Redesigning a minibinder against a DUF2267 protein

The starting design was a helical minibinder of 70 residues that lay with its second and third helices against its target, a DUF2267 domain-containing protein from Streptomycetaceae. All structures and binding outcomes here were computed, and none was measured in an experiment.

Target sequence: MTWQELVDRIRTAGRYDSDAEAERVLRAVLRVLGAHVIGDERCELVRLLPAEAGALLAAQIPVTEPVTAPEFVERVALGLVLTPAEARWATSTVLTVVGAYVGDDLTRRILAGLPRGYALLFGLADLAPAA

Starting binder sequence: SKEEVVEEIFEIVREEFDDEEYLEEAKEAAKELALSYYNQGKSDEEIREIAKKIVEAAIAYIEELKEMRQ

Backbone model:
Amino acid sequence: MTWQELVDRIRTAGRYDSDAEAERVLRAVLRVLGAHVIGDERCELVRLLPAEAGALLAAQIPVTEPVTAPEFVERVALGLVLTPAEARWATSTVLTVVGAYVGDDLTRRILAGLPRGYALLFGLADLAPAA
Amino acid sequence: SKEEVVEEIFEIVREEFDDEEYLEEAKEAAKELALSYYNQGKSDEEIREIAKKIVEAAIAYIEELKEMRQ
């Protein structure tokens, strides 16, 4: 999958009006995400995603302890100047698309290192393989 | 219909979440997750099948939001 294909998926899933808007959303969420995934899961995520996405993730300085899911959303909201509801939608759009792409196993391992509220952001009520 | 499924999810939120101050936010979070599944091509029936888990994920998020604001 290329960077542009990822942007197109975000635009479609998030119902954004333009590729430019979808790309801004994608970049903002990846910047916050890159600070919250560490260890082997971070390396796998960087390797599986398009090179530009991997570079954005790898450029972030990891936090000492993950913030809660609503605080993650607040950081996205500040970066895009969005309302809390708009930022939650944007965050979940990106994380759901990324999680679907990198697969169930990696997504569950990422979630295991994060507070429970992140399940909502990854669009995971019941993590079943793609049916 | 999508509207019927969303109302079913709201009913589960009302049954499982007893904080009136945050009830509307919990309903909205659960609705967003259901809509995300619709965008992934899930059917009404597929979403109904996991509706309780959708609500559980939404409540977990809202509990973190409550802690952050308190």

On the binder's second helix, Ala29 and Leu33 rested against target Leu120, Glu32 formed a salt bridge with target Arg88, and Tyr37 hydrogen-bonded to the backbone of a target loop at Gly123 and Ala125. On the third helix, Lys53 and Ile54 met that same loop, while Tyr61 sat among target Ala69, Pro70, Val73, Arg88, Gly117, Leu120 and Leu121. Binder Glu64, Leu65 and Met68 gathered around target Pro70.

Round 1 introduced K53E and M68E, and with them the complex was predicted to be less stable. Binder Met68, in the tail after the third helix, had leaned on target Pro70 and Glu71. Glutamate kept those contacts and added hydrogen bonds, but it also brought a negative charge close to target Glu71 and Glu74. Repulsion may have outweighed the new bonds, although binder position 53 also lost its contact with target Asp126.

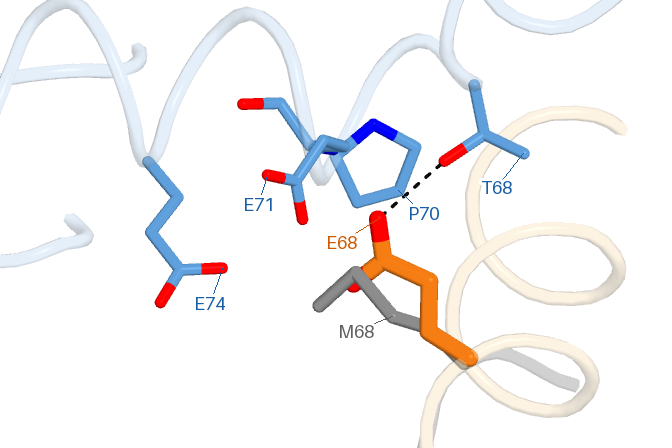
M68E is shown beside target Thr68, Pro70, Glu71 and Glu74, with the old side chain gray, the new one orange and target residues blue. Each close-up shows one of several predicted models, with close polar atoms joined by dashes; the description keeps to bonds found in a majority of the models.

For round 2's variant, L33H with A60Y, predicted affinity was lower than for the running best. At binder position 33, histidine gained a hydrogen bond to the backbone of target Leu120 but gave up leucine's contact with target Ala125. Binder Tyr60 added a hydrogen bond to target Arg116. Meanwhile, binder Tyr37 lost its hold on target Ala125, so the new bonds may have come at the expense of a good fit against the loop.

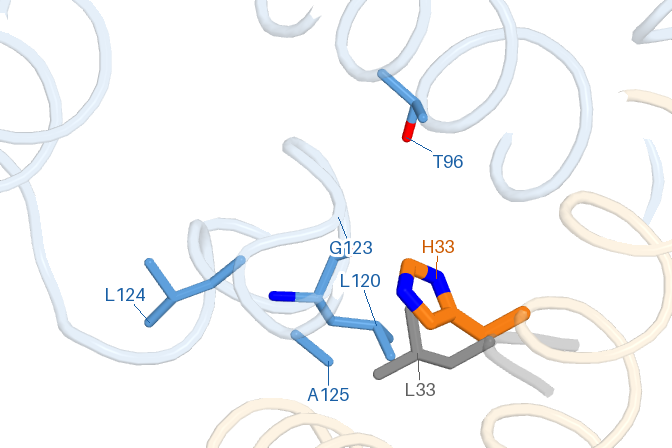
L33H is shown with target Leu120, Gly123, Leu124 and Ala125.

Round 3 assessed E25Q, I50V and I54F, and modelled binding was far weaker than that of the running best. Binder positions 25 and 50 had little contact with the target before or after. Where binder Ile54 had touched target Ala125, phenylalanine reached target Leu120. The binder shifted, breaking its Glu32 salt bridge and pulling its Leu33 off target Leu120 and Gly123. The larger ring plausibly displaced the second helix, though it was not tested alone.

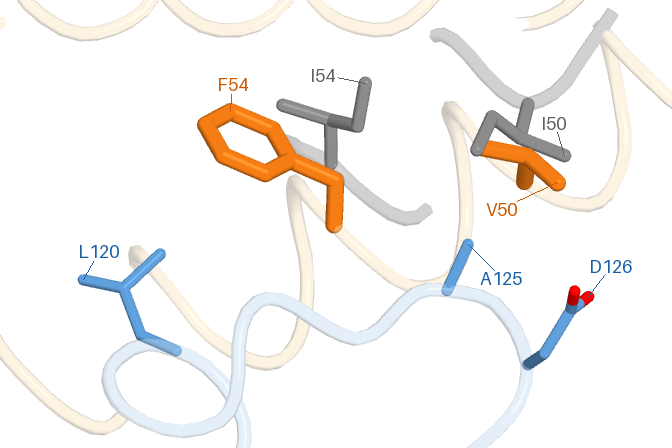
I54F and I50V are shown with target Leu120, Ala125 and Asp126.

In round 4, Y37W with A58F came out far weaker than the running best in the prediction. Tryptophan at binder position 37 still touched target Gly123, but it lacks tyrosine's hydroxyl, and the hydrogen bonds to the loop backbone disappeared. Binder Phe58 pressed against target Leu120, which alanine had only grazed, while binder Leu33 lost its loop contacts and Glu64 its bond to target Arg116. Both the missing hydroxyl and the added bulk could have contributed.

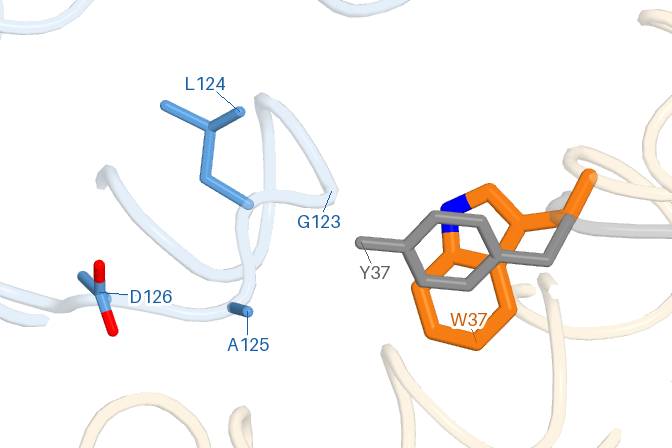
Y37W is shown beside target Gly123, Leu124, Ala125 and Asp126.

The A60G and E64D variant of round 5 was predicted to bind the target worse. Binder Glu64 had hydrogen-bonded to the backbone of target Ala69, Arg116 and Gly117. Aspartate, with the same charge but one carbon less, traded those bonds for a salt bridge to that arginine, which suggests that reach mattered here. Binder Gly60 made a backbone hydrogen bond to the same arginine, but glycine tends to destabilize helices and may have carried its own cost.

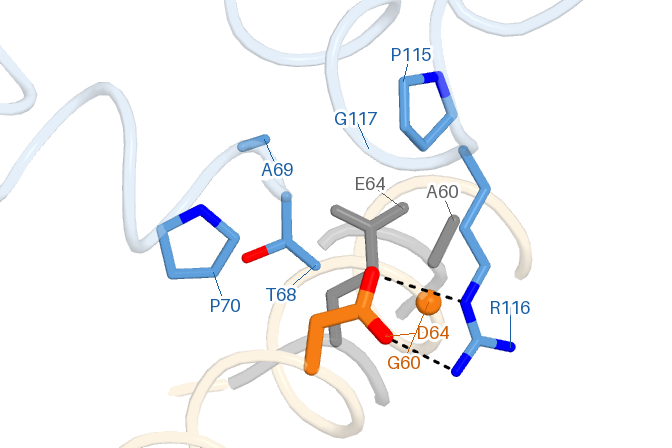
E64D and A60G are shown with target Thr68, Ala69, Pro70, Arg116 and Gly117.

With K53Y and I54V in round 6, the complex was expected to be about as stable as before. Binder Tyr53 kept lysine's contact with target Ala125 but not with Asp126, and the smaller binder Val54 only brushed that alanine. Unless the substitutions offset each other, the lost packing was probably worth little. The starting design remained the running best.

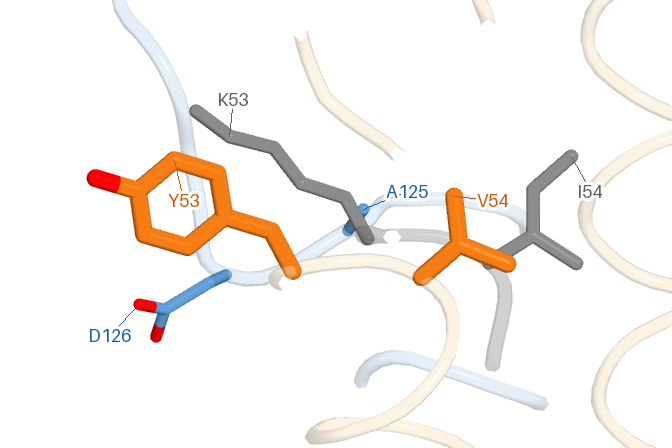
K53Y and I54V are shown beside target Ala125 and Asp126.

Round 7 combined A29D, Y37Q and N39W, and computed affinity was far lower. The variant could not be placed reliably on the target, so its contacts were unknown. Judging from the earlier structure, the binder's second helix had gained a charge beside hydrophobic target Leu120, lost the tyrosine that held the loop, and acquired a large ring near target Ala13 and Trp89. Any of these could have disrupted the fit.

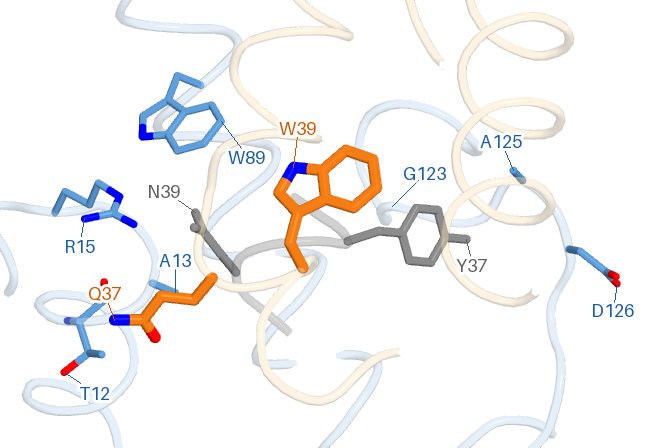
Y37Q and N39W are laid onto the earlier design's pose, near target Ala13, Trp89, Gly123 and Ala125.

Round 8 examined E28M with A60I, whose predicted binding was stronger than that of the running best. Binder position 28 skimmed target Arg88 both before and after. Binder Ile60 lay against target Arg116 as alanine had, perhaps covering more of the arginine's hydrocarbon stem. The contacts did not clearly explain the gain, since binder Tyr61 lost touch with target Gly117 and binder Glu64 lost its bond to target Arg116. Both substitutions were carried forward.

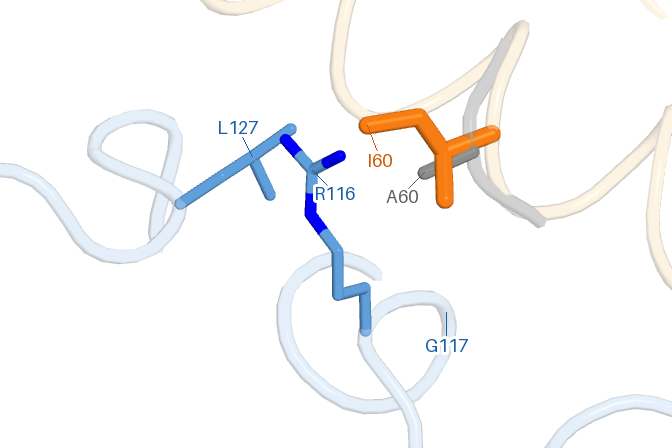
A60I is shown with target Arg116, Gly117 and Leu127.

Round 9 set N39H, Q40V and E64P against the new running best, and modelled binding was far weaker. Proline at binder position 64 stayed against target Thr68 and Pro70 but lost glutamate's hydrogen bonds to the backbone of target Ala69 and Gly117. Having no backbone amide hydrogen, it may also have distorted the third helix. On the second helix, His39 lost asparagine's bond to target Ala13, and Val40 lost glutamine's faint contact with target Thr96.

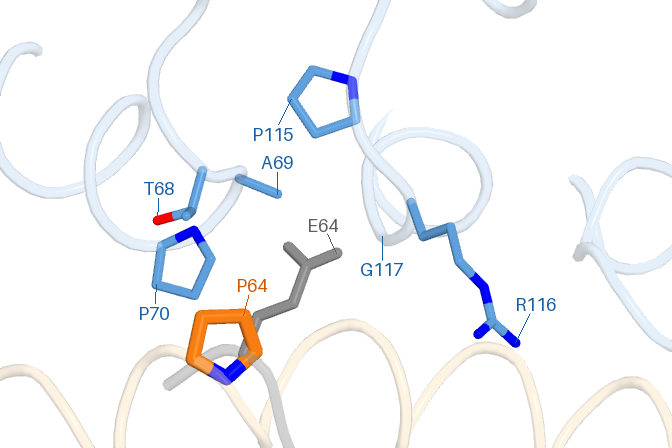
E64P is shown with target Thr68, Ala69, Pro70 and Gly117.

The A57L, Y61Q and L65M variant of round 10 was predicted to bind far worse, and no dependable arrangement of the complex emerged. Binder Tyr61 had occupied a largely hydrophobic patch, which a flexible, polar glutamine would probably fill poorly. However, the binder had also gained bulk at position 57, near target Leu120 and Leu124, and changed the residue at 65 that met target Pro70, so the cause could not be isolated.

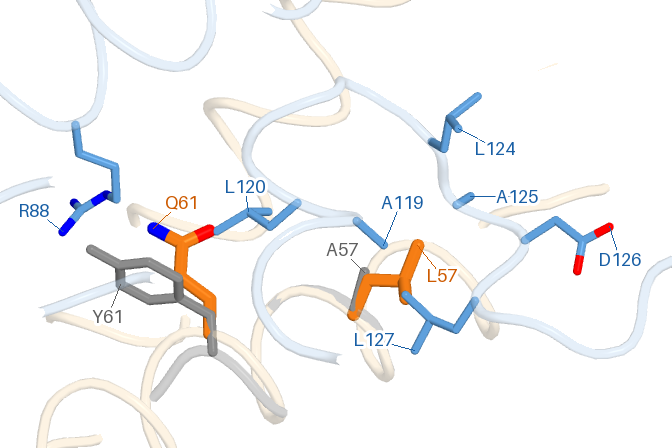
Y61Q and A57L are laid onto the earlier design's pose, near target Arg88, Leu120, Leu124 and Ala125.

Given Y61V and M68H in round 11, the binder was expected to form a far less stable complex. Again its position on the target was uncertain. Valine is hydrophobic but short, and probably could not span the space from target Pro70 to Leu121 as tyrosine had. Histidine may also have been a poor replacement for binder Met68 against target Pro70 and Glu71.

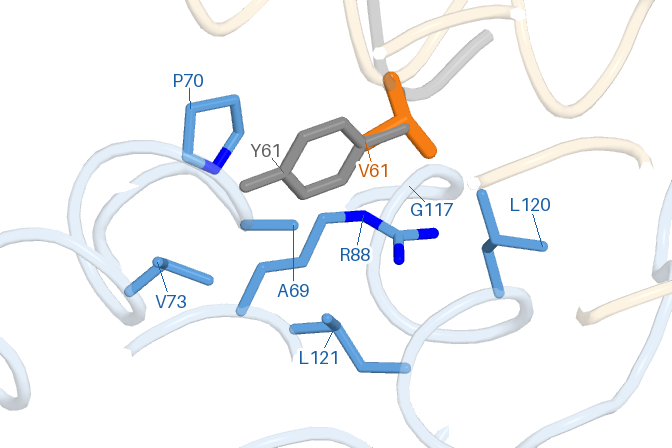
Y61V is shown among target Ala69, Pro70, Val73, Arg88, Leu120 and Leu121.

For N39Y with Y61M in round 12, predicted affinity was far lower, with no trustworthy structure to inspect. Methionine offered more length than valine but no flat ring, while tyrosine replaced the binder asparagine that had bonded to target Ala13. Every replacement of binder Tyr61 came with other substitutions, but their shared outcome suggested that this patch needed more than hydrophobicity alone.

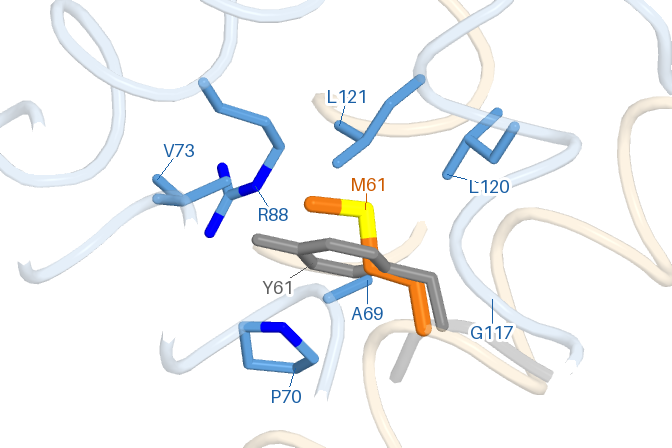
Y61M is shown among target Ala69, Pro70, Val73, Arg88, Leu120 and Leu121.

Round 13 tested A29G with K53T, and computed binding was far weaker than that of the running best. The contacts offered no explanation: binder position 29 still lightly touched target Arg88 and Leu120, and position 53 still met target Ala125. Glycine and threonine both favor helices less than the residues they replaced, so the cost may have lain within the binder's own fold.

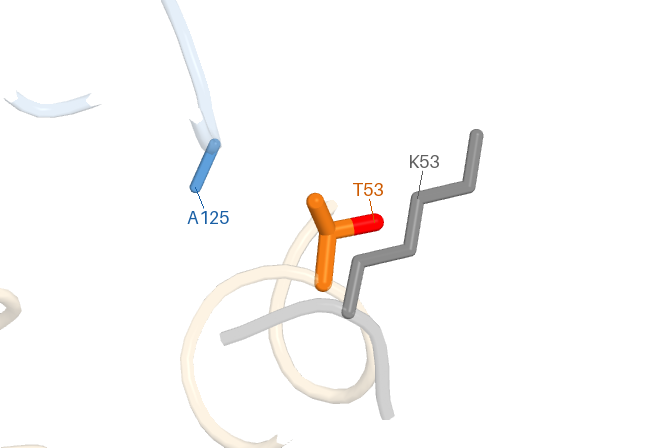
K53T is shown beside target Ala125.

In round 14, D18S, K53G and R69P together gave stronger predicted binding than the running best. Binder Lys53 had rested on target Ala125, whereas glycine formed a backbone-to-backbone hydrogen bond with target Asp126. Binder Ile50 reached target Leu127, and binder Glu56 met target Asp126 despite their like charges, while binder Leu33 let go of target Ala125.

Removing the side chain may have allowed a closer approach than glutamate, tyrosine or threonine could, enough to repay glycine's cost in a helix. The binder's loop substitutions may also have helped, although position 18 stayed off the target and Pro69 lost arginine's slight contact with target Pro84. All three were carried forward.

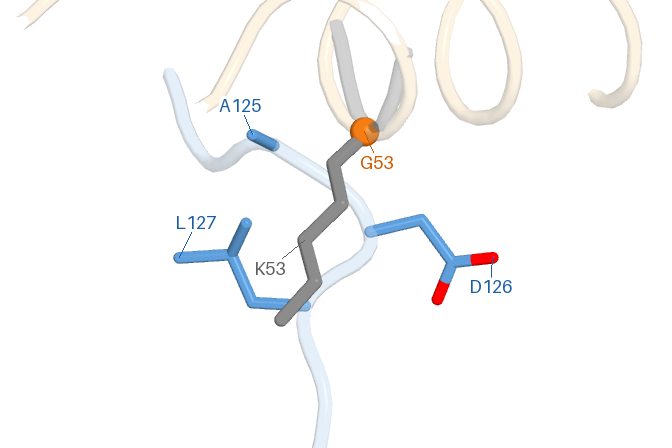
K53G is shown with target Ala125, Asp126 and Leu127.

The E25D and E32W variant of round 15 was predicted to bind worse. In the running best, binder Glu25 and Glu32 both formed salt bridges with target Arg88. The shorter Asp25 no longer reached the target, and Trp32 exchanged its predecessor's charge for broad packing across target Trp89, Ser92, Leu120 and Gly123. That extra surface apparently did not make up for the lost pairing with the arginine.

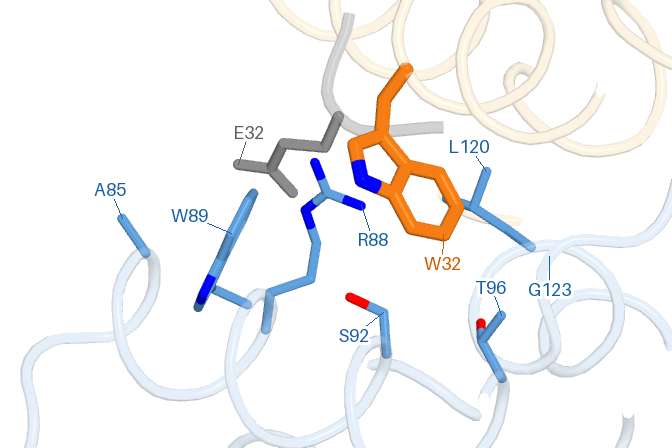
E32W is shown with target Arg88, Trp89, Ser92, Leu120 and Gly123.

Once the binder acquired S36N and A57N in round 16, the complex was predicted to be more stable. Binder Ser36 had scarcely reached target Thr96, but the longer asparagine hydrogen-bonded to both target Ser92 and Thr96. Binder Asn57 replaced alanine's simple packing with hydrogen bonds to the backbone of target Leu124 and Ala125. An amide can both donate and accept hydrogen bonds, which probably suited these hydroxyls and exposed backbone groups.

Binder Ala29 also settled against target Arg88 and Leu120, and binder Leu35 against target Trp89. The bond from binder Gly53 to target Asp126 disappeared, as did the contact with target Leu127, but binder Glu56 no longer held its charge close to that aspartate. Both substitutions were kept, with their separate contributions unknown.

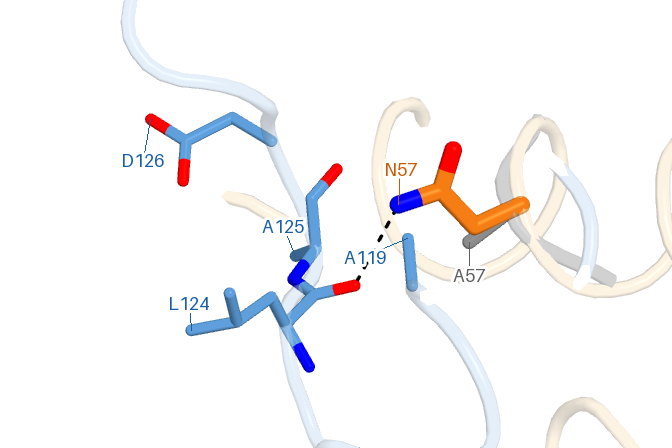
A57N is shown with target Ala119, Leu124, Ala125 and Asp126.

The best design overall carried D18S, E28M, S36N, K53G, A57N, A60I and R69P. It was predicted to bind far better than the starting design, and its interface was modelled with confidence.

Final binder sequence: SKEEVVEEIFEIVREEFSDEEYLEEAKMAAKELALNYYNQGKSDEEIREIAKGIVENAIIYIEELKEMPQ

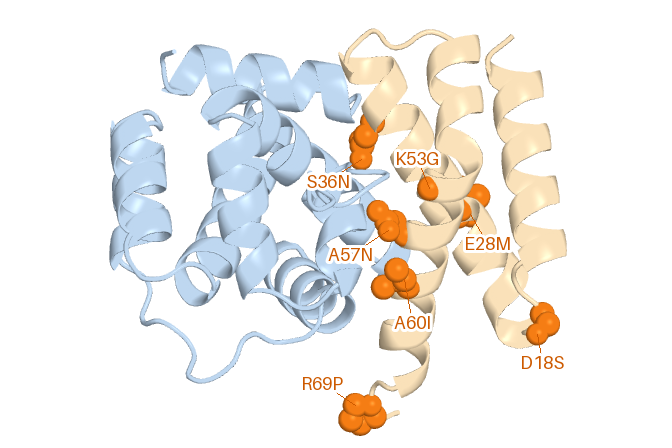
The whole final complex is shown with the target pale blue, the binder pale orange and the side chains that differ from the start as orange spheres.

On the binder's third helix, the predictions favored tyrosine at 61 for the patch around target Pro70, Val73 and Leu120, and glutamate at 64 for its reach to the target backbone. For the target stretch from Leu120 to Ala125, they favored compact packing from binder Ala29 and Leu33, with hydrogen bonds from binder Tyr37 and Asn57. Binder glutamates at 25 and 32 complemented target Arg88, and asparagine at 36 matched target Ser92 and Thr96. Binder Gly53 and Ile60 belonged to improved variants, though, as everywhere here, the substitutions came in groups and individual preferences were inferred.

The predictions argued against replacing binder Tyr37 or Tyr61, shortening those glutamates, putting proline at 64, adding large rings at binder positions 54 and 58, or placing a negative charge beside target Glu71 and Glu74. Overall, they favored keeping the central packing intact and surrounding it with polar side chains just long enough to reach their partners.